# Fitting a minibinder to a LOB domain

The target is a LOB domain-containing protein from rosids: MTGSGSSSGSGCGSPCGACKFLRRKCVQGCVFAPYFCHEQGVTHFAAIHKVFGASNVSKLLTHLPVSDRAEAAVTISYEAQARLHDPIYGCVSHIFALQQQVQF

The starting design is a minibinder of 94 residues: DKQLEEFNKDEKKLEELLEEAKKQGNKELIKEIEIRKYKVGLYKFIAKPGSIDFFKSQKKKLKALQKGPLSEEGRKRFLKLFSIIIKYVKSKNQ

The two are predicted to dock like this:
């Protein structure tokens, strides 16, 4: 009950989705905050954690120049989402299955 | 380590599919599988950073990835991320 999770607002003044997911204090200068404060921030970060590992991505972003972090965060989030919805080989396996069904 | 194990499974599956595509002589499918193998390599690096040799061997193939009709927007995003990761490796390793 201590973690009420009543961040009902539009994300202003709340922990970013990454810090909320990681159960840590979201301080000024948080590397994730600019990219995960939006309404879907927790969901996007959950995907990143499942696919890549939150600590791994945090380490990567922290070592990048600030000017590259936004693009990296967006792309990594996109790739994590894509991987959750489809195995990286899934489309190719589907093509082979359809080809076998047609019987050349 | 769970993430890395999943990517190792992905890589093995992609290698099996590549062998089959080569037997069929399906050049378009071979390209698609090779693109996906590069993505797995990058994903493994994100999940366990450390191997510069992977990116050295992949640099020549990166230019080939700029061509190809499939998933043009996804290809652009992937190439940009790859470029950003190379900067990370350089800054870490000197």
């Amino acid at each position: 009950m201590t973690g009420s999770g009543s961040s009902s607002g539009s994300g202003c003044g709340s922990p970013c989705g990454a810090c909320k997911f990681l159960r840590r204090k979201c301080v000024q200068g948080c590397v994730f905050a600019p990219y995960f404060c939006h309404e879907q921030g927790v969901t996007h970060f959950a995907a990143i954690h499942k696919v890549f590992g939150a600590s791994n991505v945090s380490k990567l972003l922290t070592h990048l120049p600030v000017s590259d972090r936004a693009e990296a965060a967006v792309t990594i989030s996109y790739e994590a989402q894509a991987r959750l919805h489809d195995p990286i080989y899934g489309c190719v396996s589907h093509i082979f299955a359809l080809q076998q069904q047609v019987q050349f | 380590d769970k993430q890395l194990e999943e990517f190792n499974k992905d890589e093995k599956k992609l290698e099996e599919l590549l062998e089959e595509a080569k037997k069929q002589g399906n050049k378009e499918l071979i390209k698609e599988i090779e693109i996906r193998k590069y993505k797995v390599g990058l994903y493994k690096f994100i999940a366990k950073p450390g191997s510069i040799d992977f990116f050295k061997s992949q640099k020549k193939k990166l230019k080939a990835l700029q061509k190809g009709p499939l998933s043009e927007e996804g290809r652009k995003r992937f190439l940009k991320l790859f470029s950003i990761i190379i900067k990370y490796v350089k800054s870490k390793n000197q």

The site is mostly helical. Binder helices 1 and 2 cover a hydrophobic patch at target Val51 and Phe52, a loop bearing Ile88 and Tyr89, and a helix face presenting Val92 and Phe96. Binder helix 4 lies against target Leu60, His63, Ala72 and Thr75. Salt bridges join binder Asp10, Lys39, Lys80 and Lys87 to target Arg83, Glu79, Glu71 and Asp68, respectively.

Nothing here is measured: every structure and every effect on binding is a computed prediction. Each variant is made from the best design so far and compared with it.

## Around target Phe52 and the Ile88 loop

Does D10Y+Y43R bind the target more tightly than the starting design? No; predicted binding is far weaker, and the starting design stays. Binder Asp10 pairs with target Arg83 and touches Ile88, while binder Tyr43 lies against target Phe52 and Ile88 and hydrogen-bonds to Glu79. The variant cannot be placed reliably on the target, so its contacts are unknown and any explanation is an inference. Plausibly, removing an acid and adding a positive charge near target Arg83 spoils the electrostatic fit.

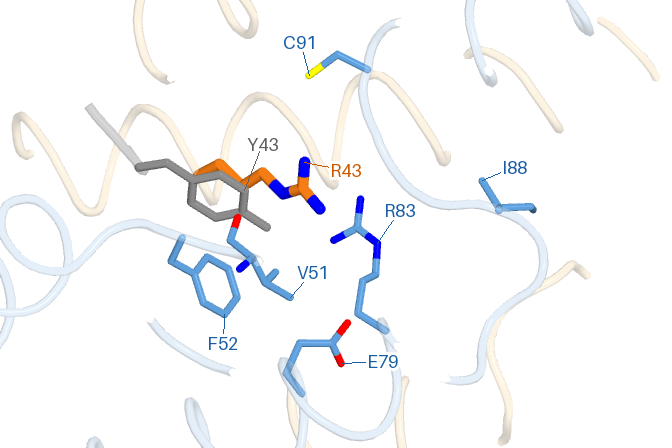
Y43R is shown with the old side chain in gray, the new one in orange, and target residues including Phe52, Glu79, Arg83 and Ile88 in blue. Each close-up shows one of several predicted models, with close polar atoms joined by dashes; the description keeps to bonds found in a majority of the models.

What is the binding outcome of V40T+I46T? Predicted binding is severely impaired, and the pair is dropped. Binder Val40 rests on target Ile88, and binder Ile46 on target Phe52; the variant has no dependable placement. Threonine keeps a branched shape but brings a hydroxyl, which is probably costly to bury against these nonpolar partners.

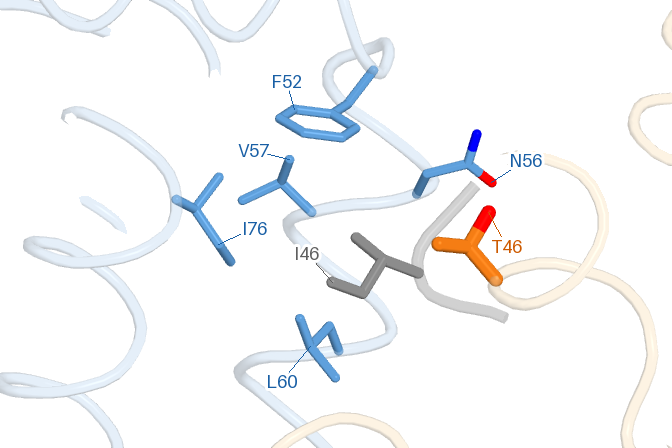
I46T is shown with target Phe52, Asn56, Val57, Leu60 and Ile76.

Is D10E+V40I one to keep, cut or treat with indifference? Cut; modelled binding worsens sharply, leaving no clear bound arrangement. Binder Asp10 and Val40 both touch target Ile88, and each replacement adds just one carbon. The fit around this loop may be too close for even conservative growth, though either change could be responsible.

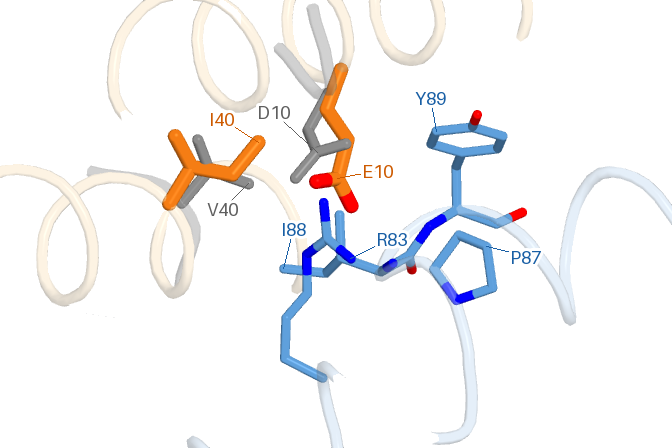
D10E+V40I is laid onto the earlier pose beside target Arg83, Pro87, Ile88 and Tyr89.

Does D10E+L17H tighten binding? No; it is predicted to be much weaker, and the variant is set aside. Binder Leu17 sits among target Tyr89, Val92 and Phe96, where histidine may be too polar. Glutamate at binder position 10 might also misalign the salt bridge to target Arg83. With no trustworthy complex, neither idea can be checked.

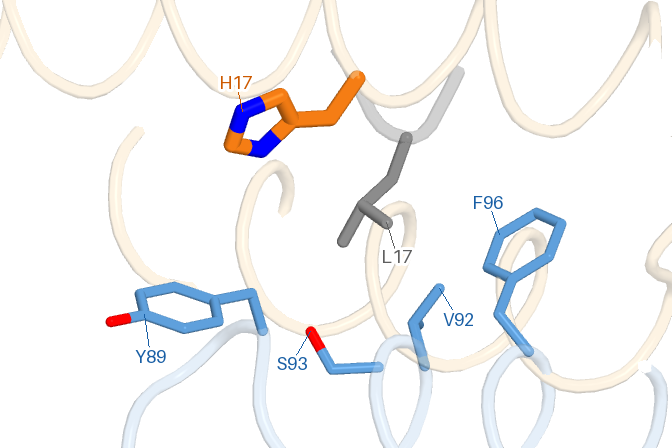
L17H is laid onto the earlier pose beside target Tyr89, Val92, Ser93 and Phe96.

How does F7G+K80G affect binding? The prediction is a large loss, so neither replacement stays. Binder Phe7 covers target Val51 and Phe52, and binder Lys80 pairs with target Glu71. Glycine removes both side chains and tends to destabilise helices, which could explain why the variant finds no settled position.

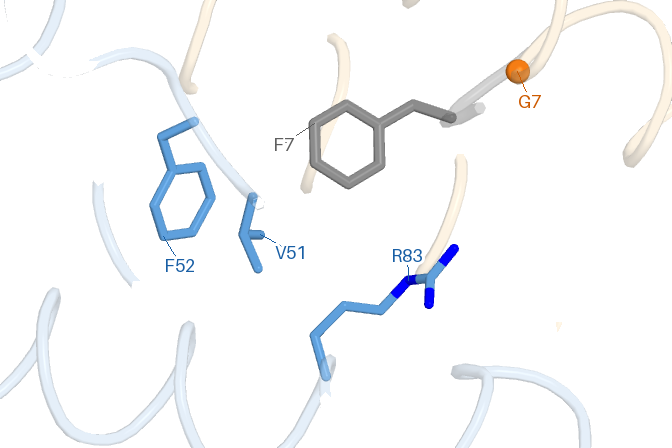
F7G is overlaid on the earlier pose with target Val51, Phe52 and Arg83.

What is the call on K13Y+I33M+R36E+Y43F? Cut; computed binding falls steeply. Binder Lys13 and Ile33 meet target Tyr89 and Val92, respectively. Binder Arg36 hydrogen-bonds to the backbone of target Ile88, and binder Tyr43 to target Glu79. The new contacts are unresolved, but neither charged glutamate nor phenylalanine has a side-chain donor for those bonds, a likely part of the cost.

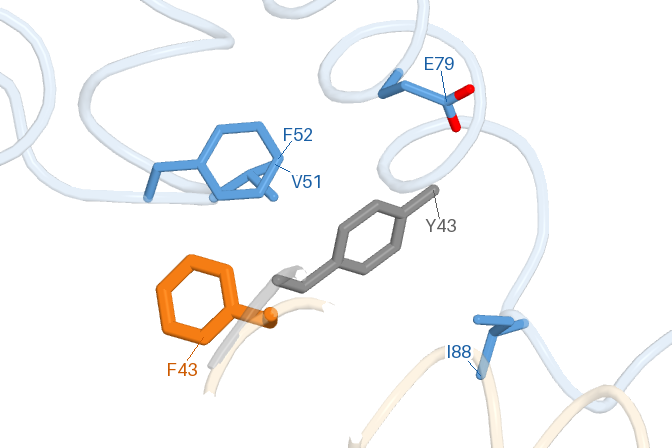
Y43F is overlaid on the earlier pose with target Val51, Phe52, Glu79 and Ile88.

Does F7Y+R36E+K39I+Y43K hold the target more tightly? No; predicted binding is far weaker, the placement is uncertain, and the starting design remains the best so far. Binder Arg36, Lys39 and Tyr43 all touch target Ile88, and Lys39 also pairs with target Glu79. Reversing one charge, removing another and giving up a ring probably disrupts this cluster. Binder Tyr7 also adds a hydroxyl where Phe7 meets a nonpolar patch.

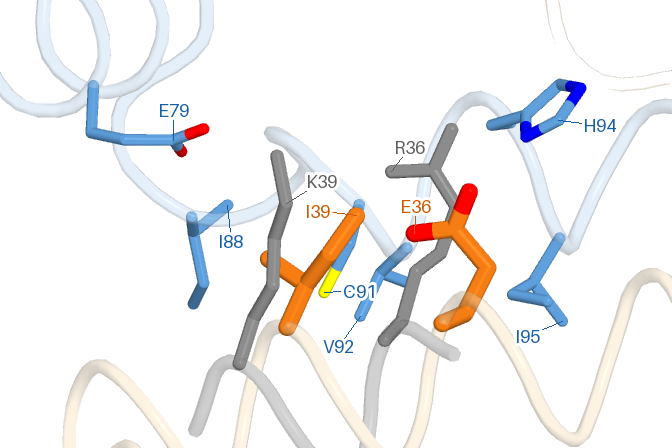
R36E+K39I is shown with target residues including Glu79, Ile88, Val92 and Ile95.

## The target's Phe96 face, its His63 helix and the rim

What is the outcome of L17Y+K39R? Predicted binding improves, making this the best design so far. Binder Tyr17 keeps leucine's contacts with target Tyr89, Val92 and Phe96 and also reaches Ser93. Binder Arg39 still touches target Ile88 but lacks lysine's salt bridge to Glu79 in this model, and the bridge from binder Lys80 to target Glu71 disappears too. Broader aromatic packing may outweigh those losses, although the two replacements are not tested apart.

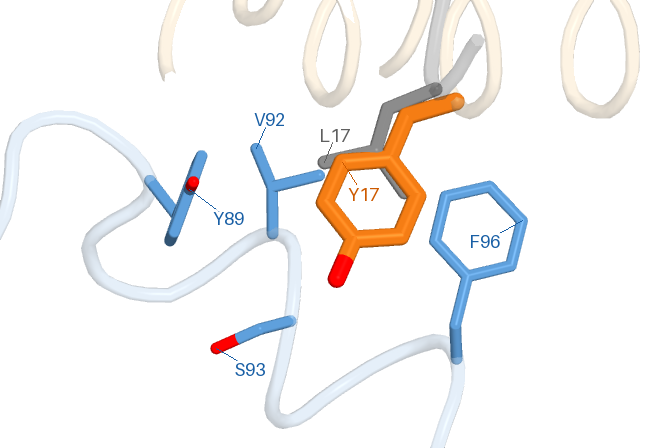
L17Y is shown with target Tyr89, Val92, Ser93 and Phe96.

Should F7Y+Y17T+I33F+Y88L be kept or cut? Cut; modelled binding is much worse, with no reliable docking. Small threonine probably cannot cover the surface under binder Tyr17, and leucine may not span target Leu60 and His63 as binder Tyr88 does. Meanwhile, larger side chains at binder positions 7 and 33 could crowd their respective partners, target Phe52 and Val92.

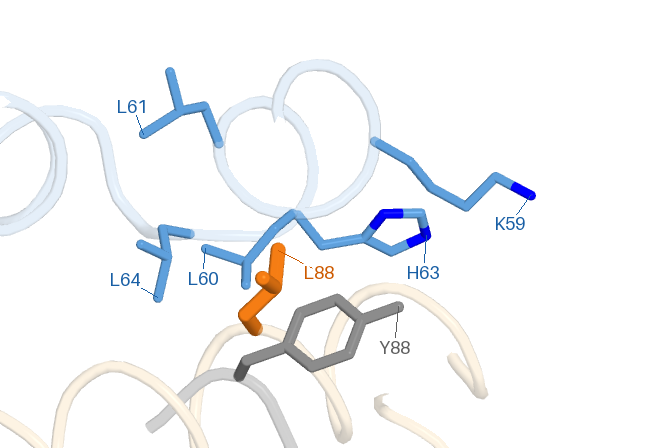
Y88L is laid onto the earlier pose near target Lys59, Leu60, His63 and Leu64.

Does Q24M+A47V+I84V+S91A bind more tightly than the best design so far? Yes, it is predicted to, and all four replacements carry forward. Binder Met24 trades glutamine's hydrogen bond to target Gln99 for packing against Phe96 and Gln99. Binder Val47 rests against target Phe52 and Asn56, where alanine offers a backbone hydrogen bond to Asn56.

In helix 4, binder Val84 retains isoleucine's contacts with target Ala72 and Thr75, while binder Ala91 touches target His63 in place of serine's bond to that residue's backbone. Together these suggest that nonpolar contact can serve better here than hydrogen bonds for which water competes, but no single replacement can claim the gain.

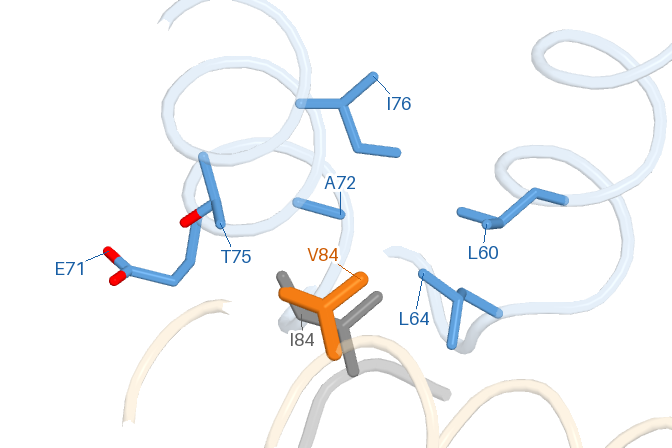
I84V is shown with target residues including Leu60, Ala72 and Thr75.

How does binding respond to D1S+G41R? It improves in the prediction, and both replacements join the best design so far. Binder Asp1, at the chain's tip, only grazes target Asn56, and Ser1 makes no lasting contact. Binder position 41, in helix 2, has no consistent target partner before or after. The contacts do not explain the gain; better helix stability or a shift in net charge might.

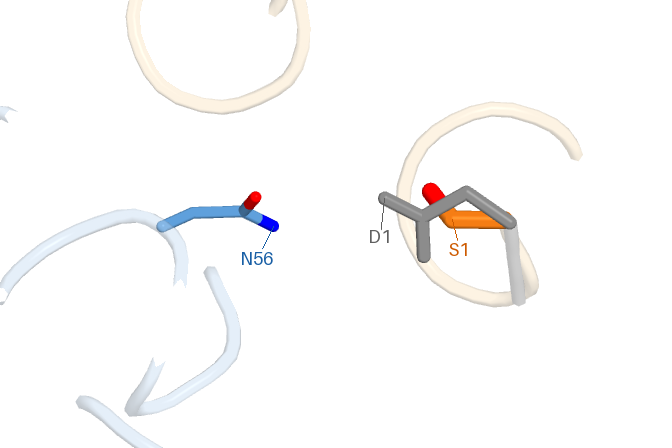
D1S is shown with target Asn56.

## Binder Ile46 and the contacts of helices 1 and 4

Keep, cut or indifferent for D10L+K13V+I46A+K92V? Cut; predicted binding drops greatly, and the complex is ill defined. Leucine cannot reproduce the salt bridge from binder Asp10 to target Arg83, and alanine probably leaves a gap where binder Ile46 now meets target Phe52 and Leu60. The valines also lack the reach of binder Lys13 and Lys92, which touch target Tyr89 and His63, respectively.

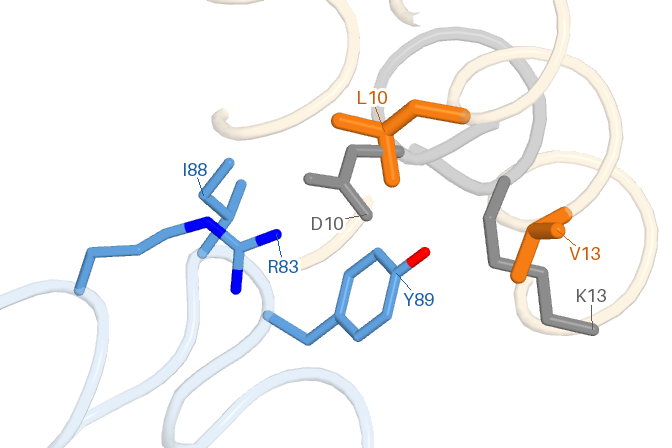
D10L+K13V is overlaid on the earlier pose with target Arg83, Ile88 and Tyr89.

Is binding tighter with D10M+K13V+I46Q+Y88V? No; it is computed to be far weaker, and the variant is discarded without a credible placement. Binder position 10 again loses its acid, and position 13 its length. Glutamine brings a polar amide to the hydrophobic seat of binder Ile46, while valine removes the ring that binder Tyr88 lays along target Lys59, Leu60 and His63. Any of these could contribute.

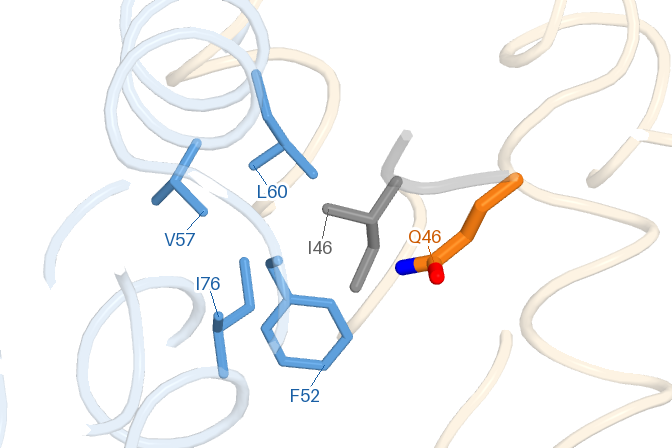
I46Q is laid onto the earlier pose among target Phe52, Val57, Leu60 and Ile76.

What does A21G+I46P+R77V+K80L do to binding? It badly impairs predicted binding and is not retained. Binder Ala21 merely brushes target Phe96, as binder Lys80 does target Glu71 and Thr75, while binder Arg77 leans on target Tyr78. No new contacts can be assigned. Proline in place of binder Ile46 is a natural suspect because it can distort helix 2 beside target Phe52, but its effect is not isolated.

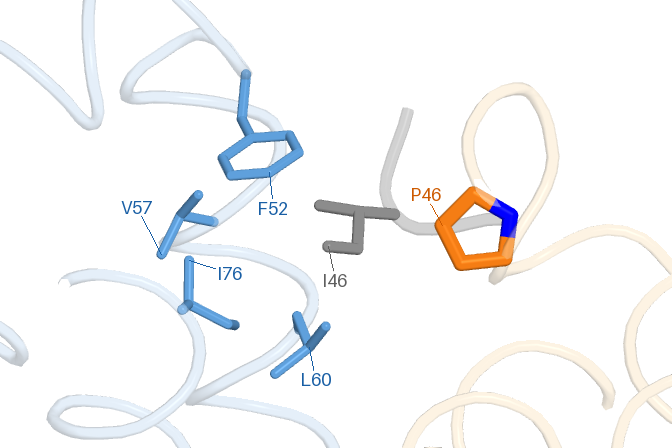
I46P is overlaid on the earlier pose with target Phe52, Val57, Leu60 and Ile76.

What is the verdict on E20K+K92A? Indifferent; predicted binding is about flat, so the best design so far stands. Binder Lys20 lies against target Phe96 as glutamate does, suggesting that the side chain's carbon stretch matters more than its charge. Binder Ala92 keeps only a trace of lysine's contact with target His63, and binder Val84 loses touch with target Leu60. These changes may be minor or may offset one another.

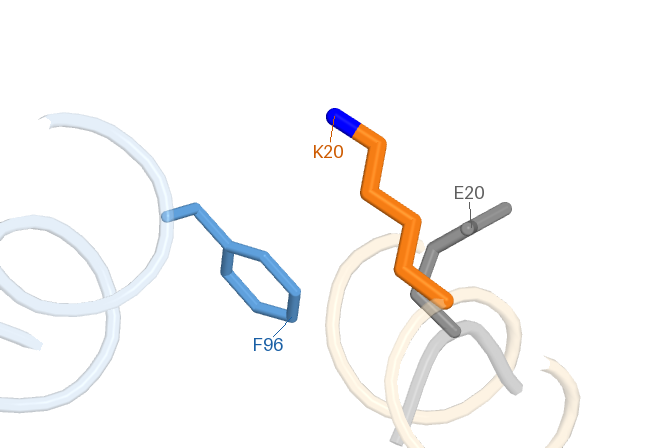
E20K is shown with target Phe96.

## Around target Glu79 and the Ile88 backbone

Does F7Y+R36E strengthen binding? No; modelled binding is far weaker, with no secure placement, and the pair is rejected. Glutamate cannot supply the hydrogen bond from binder Arg36 to the backbone of target Ile88, and nearby target Asp86 may repel it. A hydroxyl added to binder Phe7 may also suit target Val51 and Phe52 poorly. Every variant containing either replacement fares badly, but neither is tried alone.

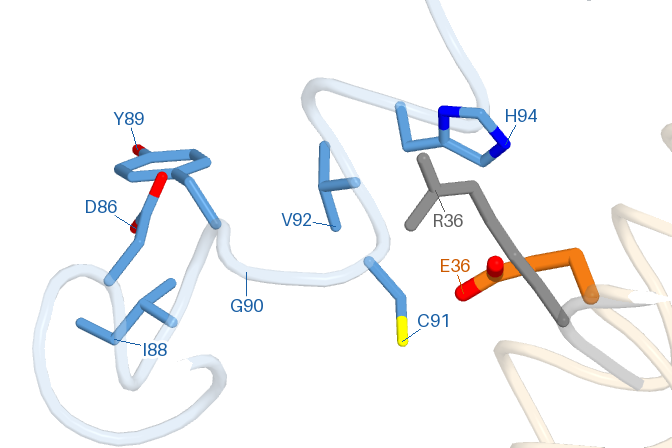
R36E is shown with target residues including Asp86, Ile88, Tyr89 and Val92.

How does R39P+R77Q fare? Predicted binding is greatly impaired, and both arginines stay. In the best design so far, binder Arg39 forms a salt bridge with target Glu79, and binder Arg77 lies against target Tyr78. The variant's position is unresolved, but proline removes a charge and probably kinks helix 2, while glutamine offers the target's ring a shorter, neutral partner.

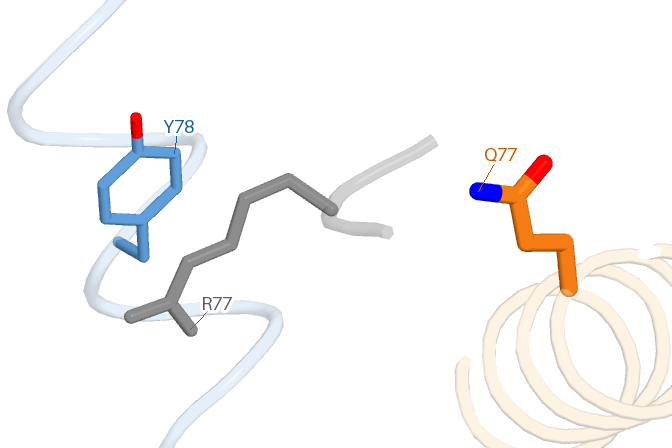
R77Q is laid onto the earlier pose beside target Tyr78.

Is Y17L+R39Y one to keep or cut? Cut; expected binding is far worse, and no convincing complex emerges. Leucine gives up the ring that binder Tyr17 spreads over target Tyr89, Val92, Ser93 and Phe96, and tyrosine cannot match the charge pairing of binder Arg39 with target Glu79. Since the starting design docks with Leu17, suspicion leans toward R39Y, though the backgrounds differ.

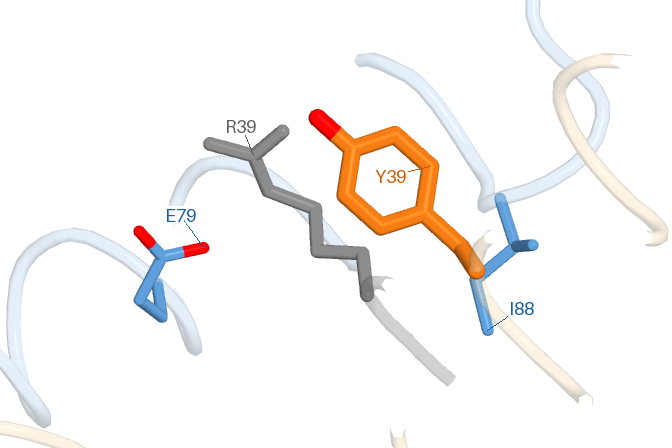
R39Y is overlaid on the earlier pose with target Glu79 and Ile88.

## The whole interface

The best design overall carries D1S+L17Y+Q24M+K39R+G41R+A47V+I84V+S91A. It is predicted to bind far better than the starting design, and its interface is modelled with confidence.

Its sequence is: SKQLEEFNKDEKKLEEYLEEAKKMGNKELIKEIEIRKYRVRLYKFIVKPGSIDFFKSQKKKLKALQKGPLSEEGRKRFLKLFSVIIKYVKAKNQ

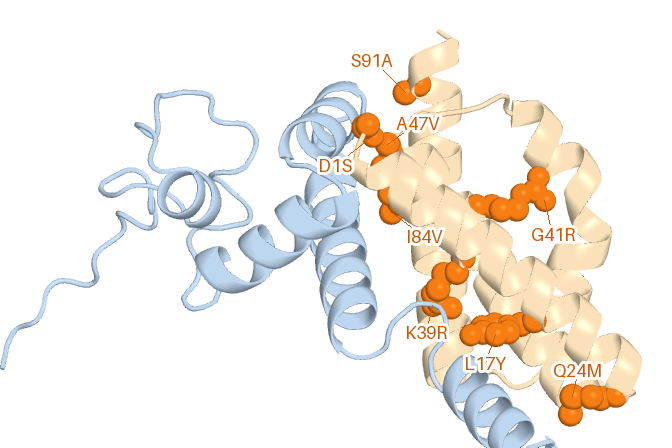
The final complex has the target in pale blue, the binder in pale orange, and side chains that differ from the start as orange spheres.

The predictions favor hydrophobic coverage framed by well-placed polar groups, although replacements always come in groups here, so each position's preference is an inference. Target Phe52 is best served by rings at binder positions 7 and 43 and a bulky nonpolar side chain such as Ile46. Around target Ile88, the favored set is compact binder Val40, Arg36 to bond with the loop's backbone, Asp10 to pair with target Arg83, and binder Arg39 and Tyr43 to engage target Glu79.

On the target's Val92 and Phe96 face, the models favor aromatic Tyr17 with nonpolar Met24, Leu29 and Ile33 from the binder. Binder helix 4 supplies Val84, Tyr88 and Ala91 to the target's Leu60 and His63 region, along with Lys87 opposite target Asp68. Binder positions 20 and 92 appear more tolerant.

The predictions argue against proline or glycine replacements in the contact helices, polar or undersized side chains at binder position 46, any of the tested substitutes for Asp10 or Tyr43, charge reversal at Arg36, and crowding around target Ile88.